Target: a bacterial DUF433 domain-containing protein.

Target sequence: MIDRITANPRILGGKPIIRGTRLSVEFILDLLASDVTEEEILEDYSHLTKDDIHACLRYAARSCKNEIYVEFGSVAA

Starting minibinder sequence: SMLIDILRYLLLEQEEPPDLGDVTRALQAVRETDELSEEEKEEVLQDIQDIANDYVASSPEESDEEAAQKMREELKEYVDKLAQ

Here is the predicted structure of the unmutated complex.
Amino acid sequence: MIDRITANPRILGGKPIIRGTRLSVEFILDLLASDVTEEEILEDYSHLTKDDIHACLRYAARSCKNEIYVEFGSVAA
Amino acid sequence: SMLIDILRYLLLEQEEPPDLGDVTRALQAVRETDELSEEEKEEVLQDIQDIANDYVASSPEESDEEAAQKMREELKEYVDKLAQ
């Protein structure tokens, strides 16, 4: 499932990236959040497929699924 | 020209090499300029995209800094040609 997303300590300090590229999951998500369309991303970065962009989204969703938010401030008591 | 000034500012005149965010902003400036015909925009966009994609797919044996510096050098050569 996440075989399209990997981490390589030599690339971007080990941030999650699309396999075979220097494109981080974070960068792709920032583009989408800035209203850059999937079509525009694919035009700009010819190494990508729609599946790569969707893998970034799934990666982020899985990260949220495993997190527990605890509301008592940034520093507990 | 205004476009050339913007491209130099975003891509070439900072102490640090440009990142892909800088490139994305440069591509947007090209899309929005009134200084180029639509055919010229297509050519400039493709050329900048090709340079960025060389960086994106560059060997992991190159450091992040080396890869980014190569991209800056290619962008500089291209922008200088465009300014002529």

All structures and binding effects described here were predicted by computer, and none was measured.

## Trial 1: A57P and D64R

A57P with D64R sharply reduced predicted target engagement relative to the parent, the best design so far, which here was the starting sequence. Binder Ala57 had rested against target His47. Binder Asp64, in helix 4, had packed against target Ile11 and Leu12, hydrogen-bonded to the Leu12 backbone and formed a salt bridge with Arg22. The variant could not be placed reliably on the target. Charge repulsion from Arg22 or a proline distorting helix 3 could each have been responsible.

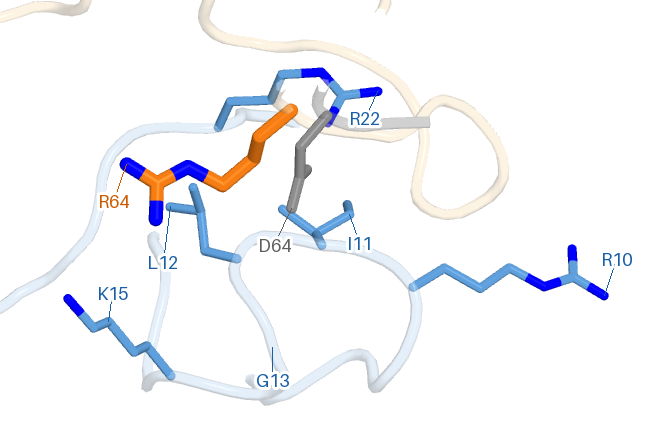
D64R laid onto the parent's pose near target Ile11, Leu12 and Arg22, with the old side chain gray, the new one orange and target residues blue. Only one of the repeated predictions is pictured each time, with dashes for its possible hydrogen bonds; the description keeps to bonds found in a majority of the models.

## Trial 2: E62L

The modelled interaction of the E62L variant lost strength against the parent. Binder position 62, in the loop before helix 4, hydrogen-bonded to target Arg22 through its backbone with either side chain, so the contacts did not explain the loss.

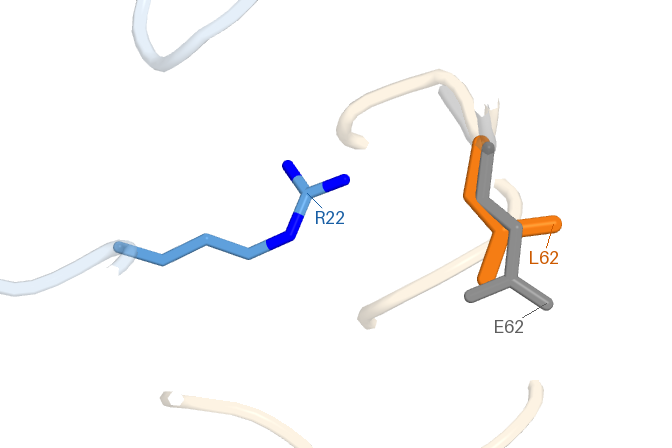
E62L beside target Arg22.

## Trial 3: D64L

Versus the parent, the D64L variant was predicted to be a much weaker binder. No dependable binding pose emerged. Leucine is close to aspartate in size but has no carboxylate, which suggested that packing alone could not replace the polar bonds to target Arg22 and the Leu12 backbone.

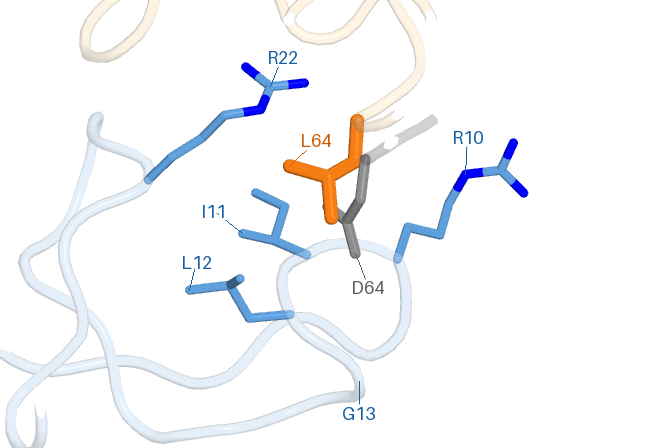
D64L near target Ile11, Leu12 and Arg22.

## Trial 4: E32K

Carrying E32K, the binder was expected to attach more firmly. Neither glutamate nor lysine at this helix 2 position kept a steady contact with the target. Elsewhere, binder Arg31 gained packing against target Glu40 and a salt bridge with Glu43, and binder Gln49 also came to lie against Glu43. Reversing a negative charge near this acidic surface may have let the neighbouring residues settle closer. The variant became the parent.

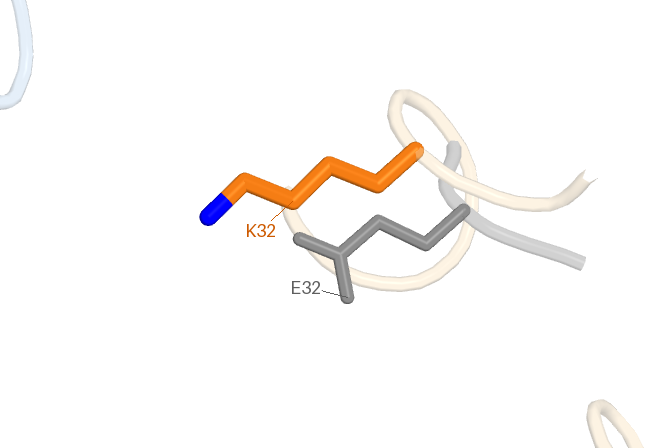
E32K, with no target residue close enough to be drawn.

## Trial 5: Q49R and A57G

Together, Q49R and A57G improved predicted engagement over the parent. In helix 3, binder Gln49 had packed against target Glu43 and Asp44 and hydrogen-bonded to Asp44. Arginine kept the packing and formed salt bridges with both acids. Binder Gly57 only grazed target Gly20 and His47, giving up alanine's packing on the histidine.

Binder Lys32 also gained a salt bridge with target Asp35, while binder Arg31 lost its bridge to Glu43. Better charge pairing was a plausible source of the gain, although neither mutation was tested alone. Both were carried into the new parent.

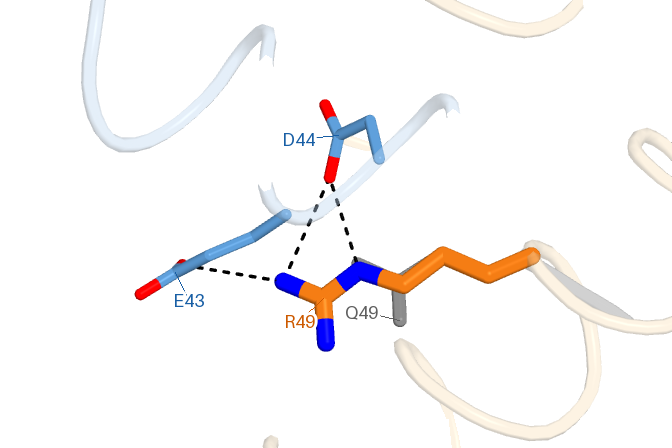
Q49R beside target Glu43 and Asp44.

## Trial 6: V56G

With V56G, the computed interaction lost much of the parent's strength. Binder Val56, in helix 3, had nestled against target Thr21, Leu23 and His47. Glycine preserved the backbone-to-backbone hydrogen bond with target Arg22 but none of the packing. The site appeared to need a side chain to fill it, and glycine may also have loosened the helix.

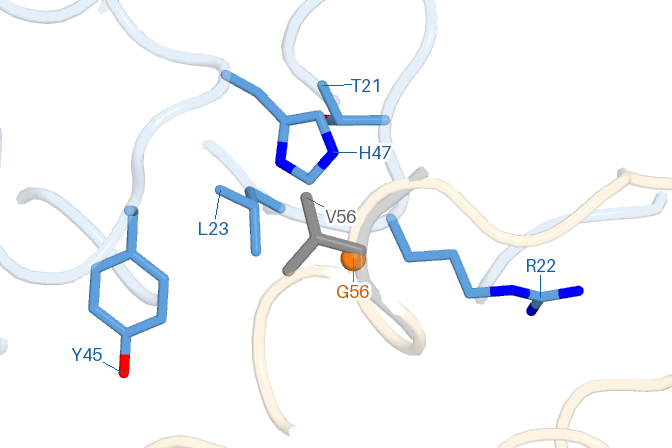
V56G among target Thr21, Arg22, Leu23, Tyr45 and His47.

## Trial 7: R49H and N53D

The variant with R49H and N53D was modelled as a far weaker binder than the parent. Binder His49 packed against and hydrogen-bonded to target Asp44, but both of arginine's salt bridges were gone. One turn along helix 3, binder Asn53 had hydrogen-bonded to the backbones of target Asp44 and Ser46 and packed against Tyr45 and His47. Aspartate held only Ser46 and His47, perhaps because it cannot donate a hydrogen bond as an amide can.

Binder Gln28 also lost touch with target Val36, and binder Arg31 with Glu40. Both mutations made the binder more negative beside an acidic patch, but their shares of the loss could not be separated.

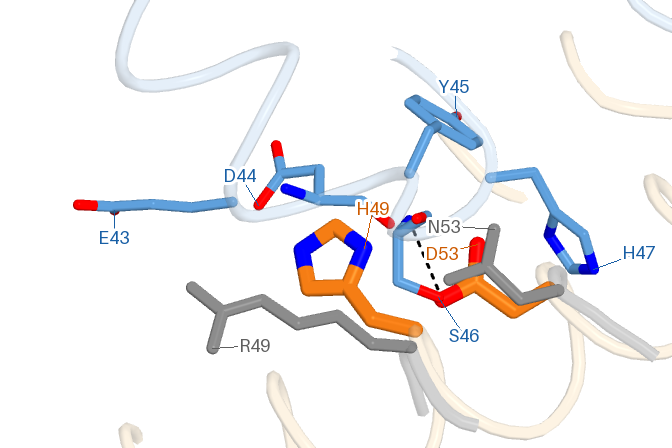
R49H and N53D beside target residues Glu43 to His47.

## Trial 8: R31I

With R31I, the binder was predicted to hold the target less firmly. Binder Arg31 had reached from helix 2 to form salt bridges with target Glu40 and Asp44, whereas the shorter, uncharged isoleucine made no lasting contact. Binder Leu20 and Thr24 lost their hydrogen bonds to target Tyr45, and binder Leu27 lost its packing against Asp44, suggesting that the arginine steadied the whole helix. A new salt bridge between binder Glu61 and target Arg10 did not make up the difference.

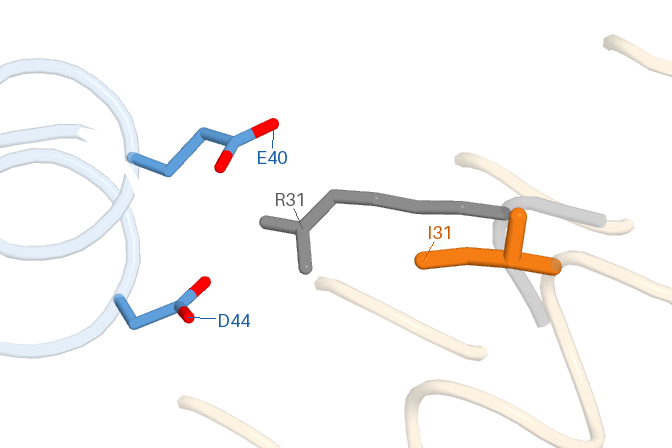
R31I near target Glu40 and Asp44.

## Trial 9: S63T

S63T left predicted engagement comparable to the parent's. Serine and threonine at this binder loop position both only brushed target Arg22, so the extra methyl group seemed to have little to help or hinder. The parent was kept.

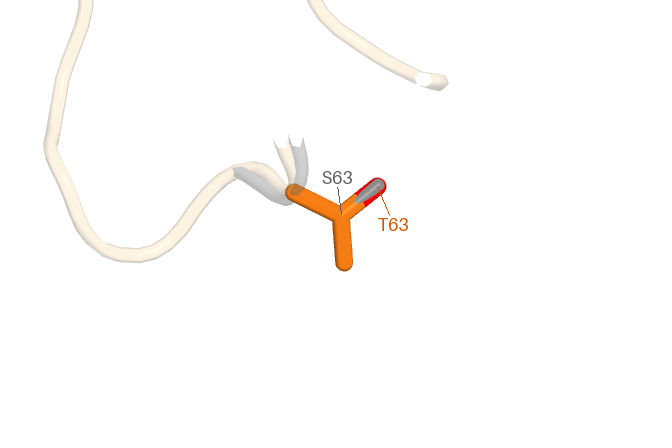
S63T, with no target residue near enough to appear.

## Trial 10: L27D and Q28S

The modelled interaction weakened greatly with L27D and Q28S. In helix 2, binder Leu27 had packed against target Asp44, and binder Gln28 against target Val36. Neither replacement kept a stable contact. The hydrogen bonds from binder Leu20 and Thr24 to target Tyr45 also disappeared, as did the packing of Thr24 against target Leu31. Aspartate may have been repelled by Asp44 and serine may have been too short, but neither was tried alone.

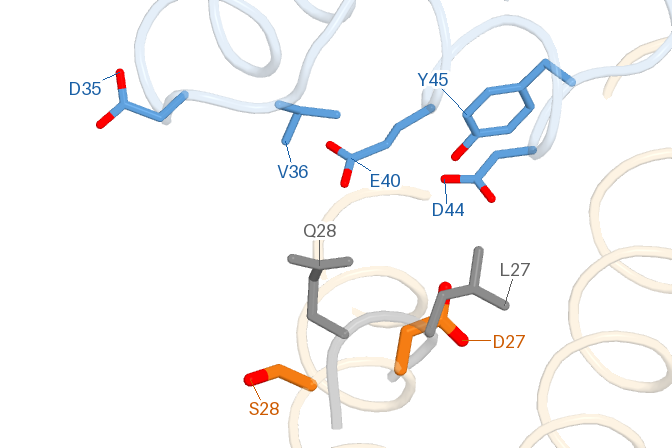
L27D and Q28S near target Asp35, Val36, Glu40, Asp44 and Tyr45.

## Trial 11: S59P and E62Y

Versus the parent, the variant with S59P and E62Y was predicted to bind about equally well. Both loop positions kept their backbone hydrogen bonds to target Arg22, although binder Asp64 stopped packing against target Ile11. Backbone contacts can survive a change of side chain, but the contacts did not show why this pair was tolerated when E62L was not. Neither mutation was retained.

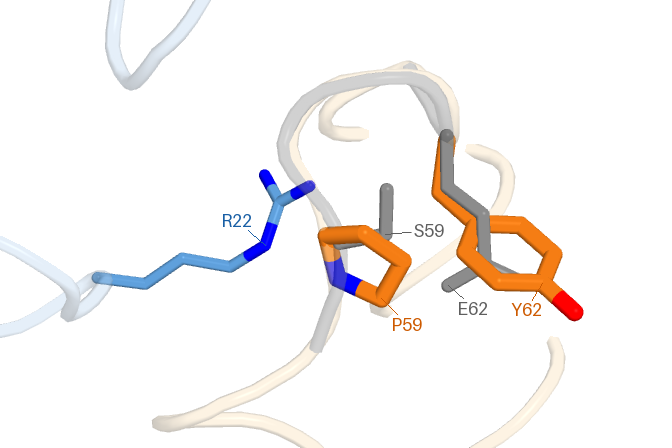
S59P and E62Y beside target Arg22.

## Trial 12: R31L and S58Q

Carrying R31L and S58Q, the binder was expected to attach far less firmly. Binder Leu31 lost arginine's salt bridges with target Glu40 and Asp44. As with R31I, the hydrogen bonds from helix 2 to target Tyr45 vanished, and here binder Gln28 also left target Val36. In the loop, binder Ser58 had hydrogen-bonded to target Arg22, which glutamine scarcely reached. The drop exceeded that of R31I, but either the leucine or the glutamine could have accounted for the difference.

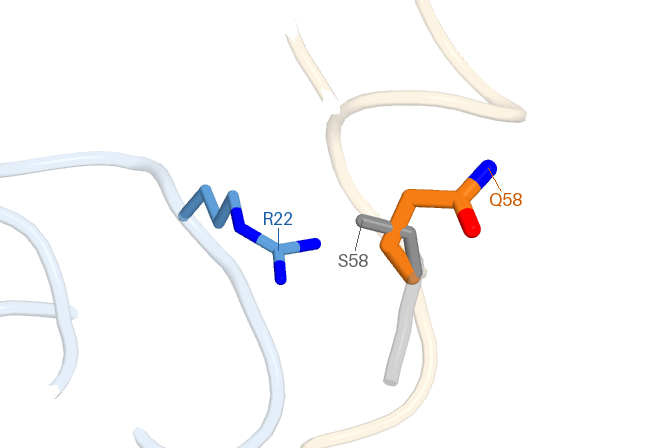
S58Q beside target Arg22.

## Trial 13: D64Y

D64Y greatly reduced computed target engagement. Tyrosine made only glancing contact with target Arg22, losing aspartate's salt bridge and its hold on target Ile11 and Leu12. Binder Ala67 also stopped packing against Arg22. Together with D64L, this suggested that the site needed a compact, negatively charged side chain.

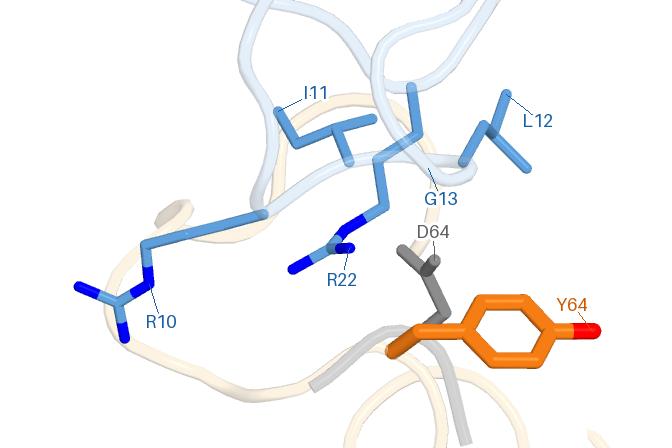
D64Y near target Ile11, Leu12 and Arg22.

## Trial 14: V56F and D64N

The predicted interaction of the variant with V56F and D64N fell far below the parent's in strength. The complex had no trustworthy pose. Phenylalanine may have been too bulky for the space among target Thr21, Leu23 and His47, while asparagine kept aspartate's shape but lacked the charge to pair with target Arg22. Either change might have been enough.

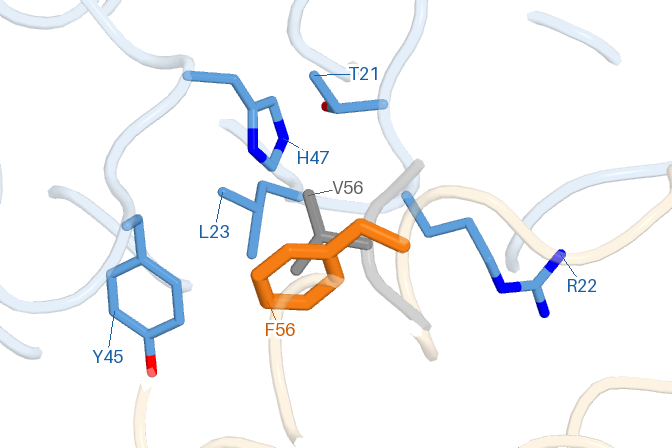
V56F among target Thr21, Arg22, Leu23, Tyr45 and His47.

## Trial 15: E61Q and A67E

The variant with E61Q and A67E was modelled as about as good a binder as the parent. Binder Glu61, in the loop, had made a backbone hydrogen bond to target Arg10, and binder Ala67, in helix 4, had packed against target Arg22. Both contacts became marginal, and the new glutamate formed no salt bridge with Arg22.

Elsewhere, binder Arg31 regained its bridge to target Glu43, while binder Leu20 lost its bond to target Tyr45 and binder Lys32 its bridge to Asp35. These shifts were apparently minor or offsetting, and the parent stayed.

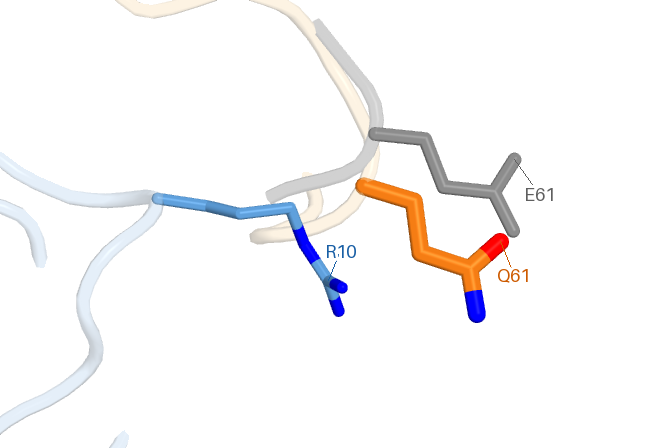
E61Q beside target Arg10.

## Trial 16: S59D

With S59D, the binder was predicted to attach about as firmly as the parent. The backbone hydrogen bond to target Arg22 persisted, and the acid found no new partner. As with S59P, the side chain here seemed to matter little. The mutation was not kept.

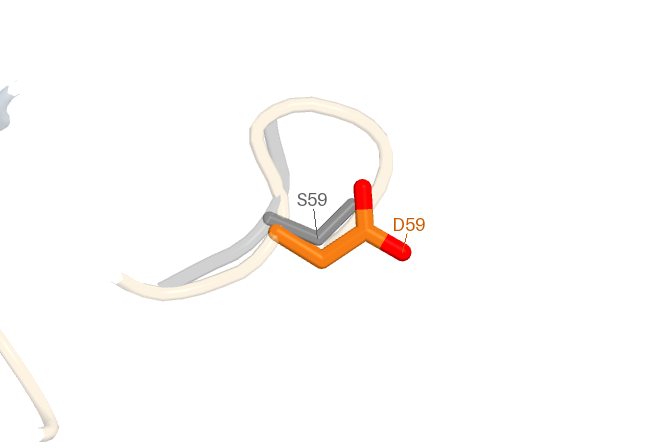
S59D, with no target residue within drawing range.

## Trial 17: V56D

V56D cut predicted engagement to far below the parent's. Aspartate retained valine's contacts with target Thr21, Arg22, Leu23 and His47, and added hydrogen bonds to His47 and the Arg22 backbone. Binder Leu20 gained packing against target Leu23, while binder Asn53 lost it against Tyr45 and binder Ala67 against Arg22. Stripping water from a charged group in a partly nonpolar site probably cost more than the extra hydrogen bonds returned.

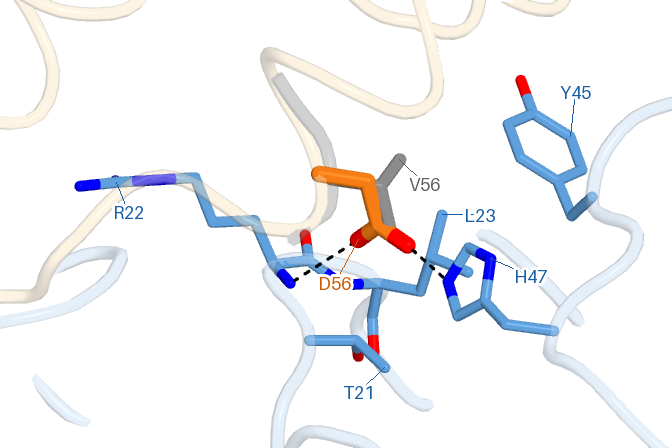
V56D among target Thr21, Arg22, Leu23, Tyr45 and His47.

## Trial 18: N53Q and S63N

With N53Q and S63N, the computed interaction was weaker than the parent's. Binder Gln53 hydrogen-bonded to target Ser46 and packed against His47, but lost asparagine's bonds to the Asp44 and Ser46 backbones and its packing against Tyr45. Binder position 63 remained at the fringe of target Arg22. A poorer fit of the longer amide was the likelier cause, though N53Q was not tested alone.

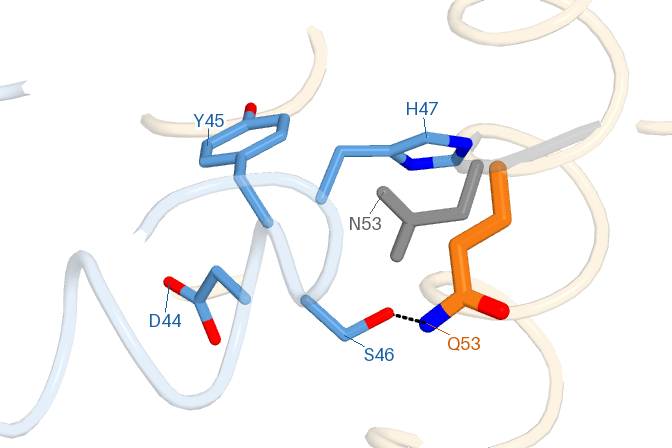
N53Q beside target Asp44, Tyr45, Ser46 and His47.

## What the predictions favored

The best design came from trial 5 and carried E32K, Q49R and A57G. It had a confidently modelled interface and was predicted to bind far better than the starting design.

Final sequence: SMLIDILRYLLLEQEEPPDLGDVTRALQAVRKTDELSEEEKEEVLQDIRDIANDYVGSSPEESDEEAAQKMREELKEYVDKLAQ

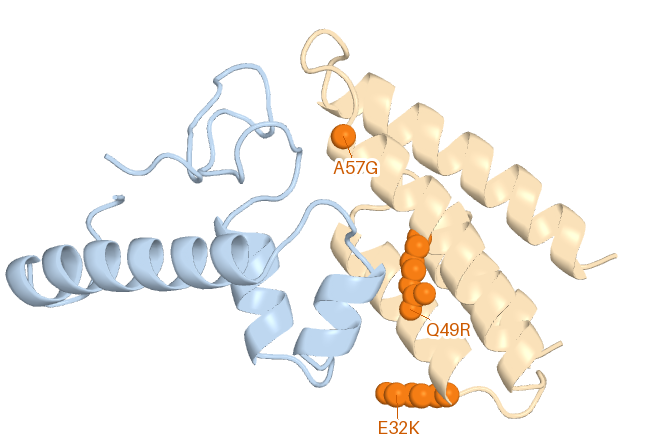
The final complex, with the target pale blue, the binder pale orange and the side chains that differ from the start as orange spheres.

The predictions favored long, positively charged side chains at binder positions 31, 32 and 49, facing the target's acidic Asp35, Glu40, Glu43 and Asp44. Around target Arg22 they favored a short acid, binder Asp64, which also engaged Ile11 and Leu12. Between these charged regions, binder position 56 suited a compact hydrophobic residue against target Thr21, Leu23 and His47. Position 53 appeared to suit asparagine, whose short amide reached the target backbone at Asp44 and Ser46.

Binder Leu20, Thr24, Leu27, Gln28 and Ser58 supplied supporting contacts, though the last three were changed only in paired mutations and the first two never. Positions 59 and 63 tolerated the substitutions tried singly, while position 62 gave mixed results.

The predictions argued against removing the charge at binder position 31 or 64, and against emptying position 56 or burying an acid there. With less certainty, they also disfavored a bulky ring at position 56 and new acids facing the target's acidic patch.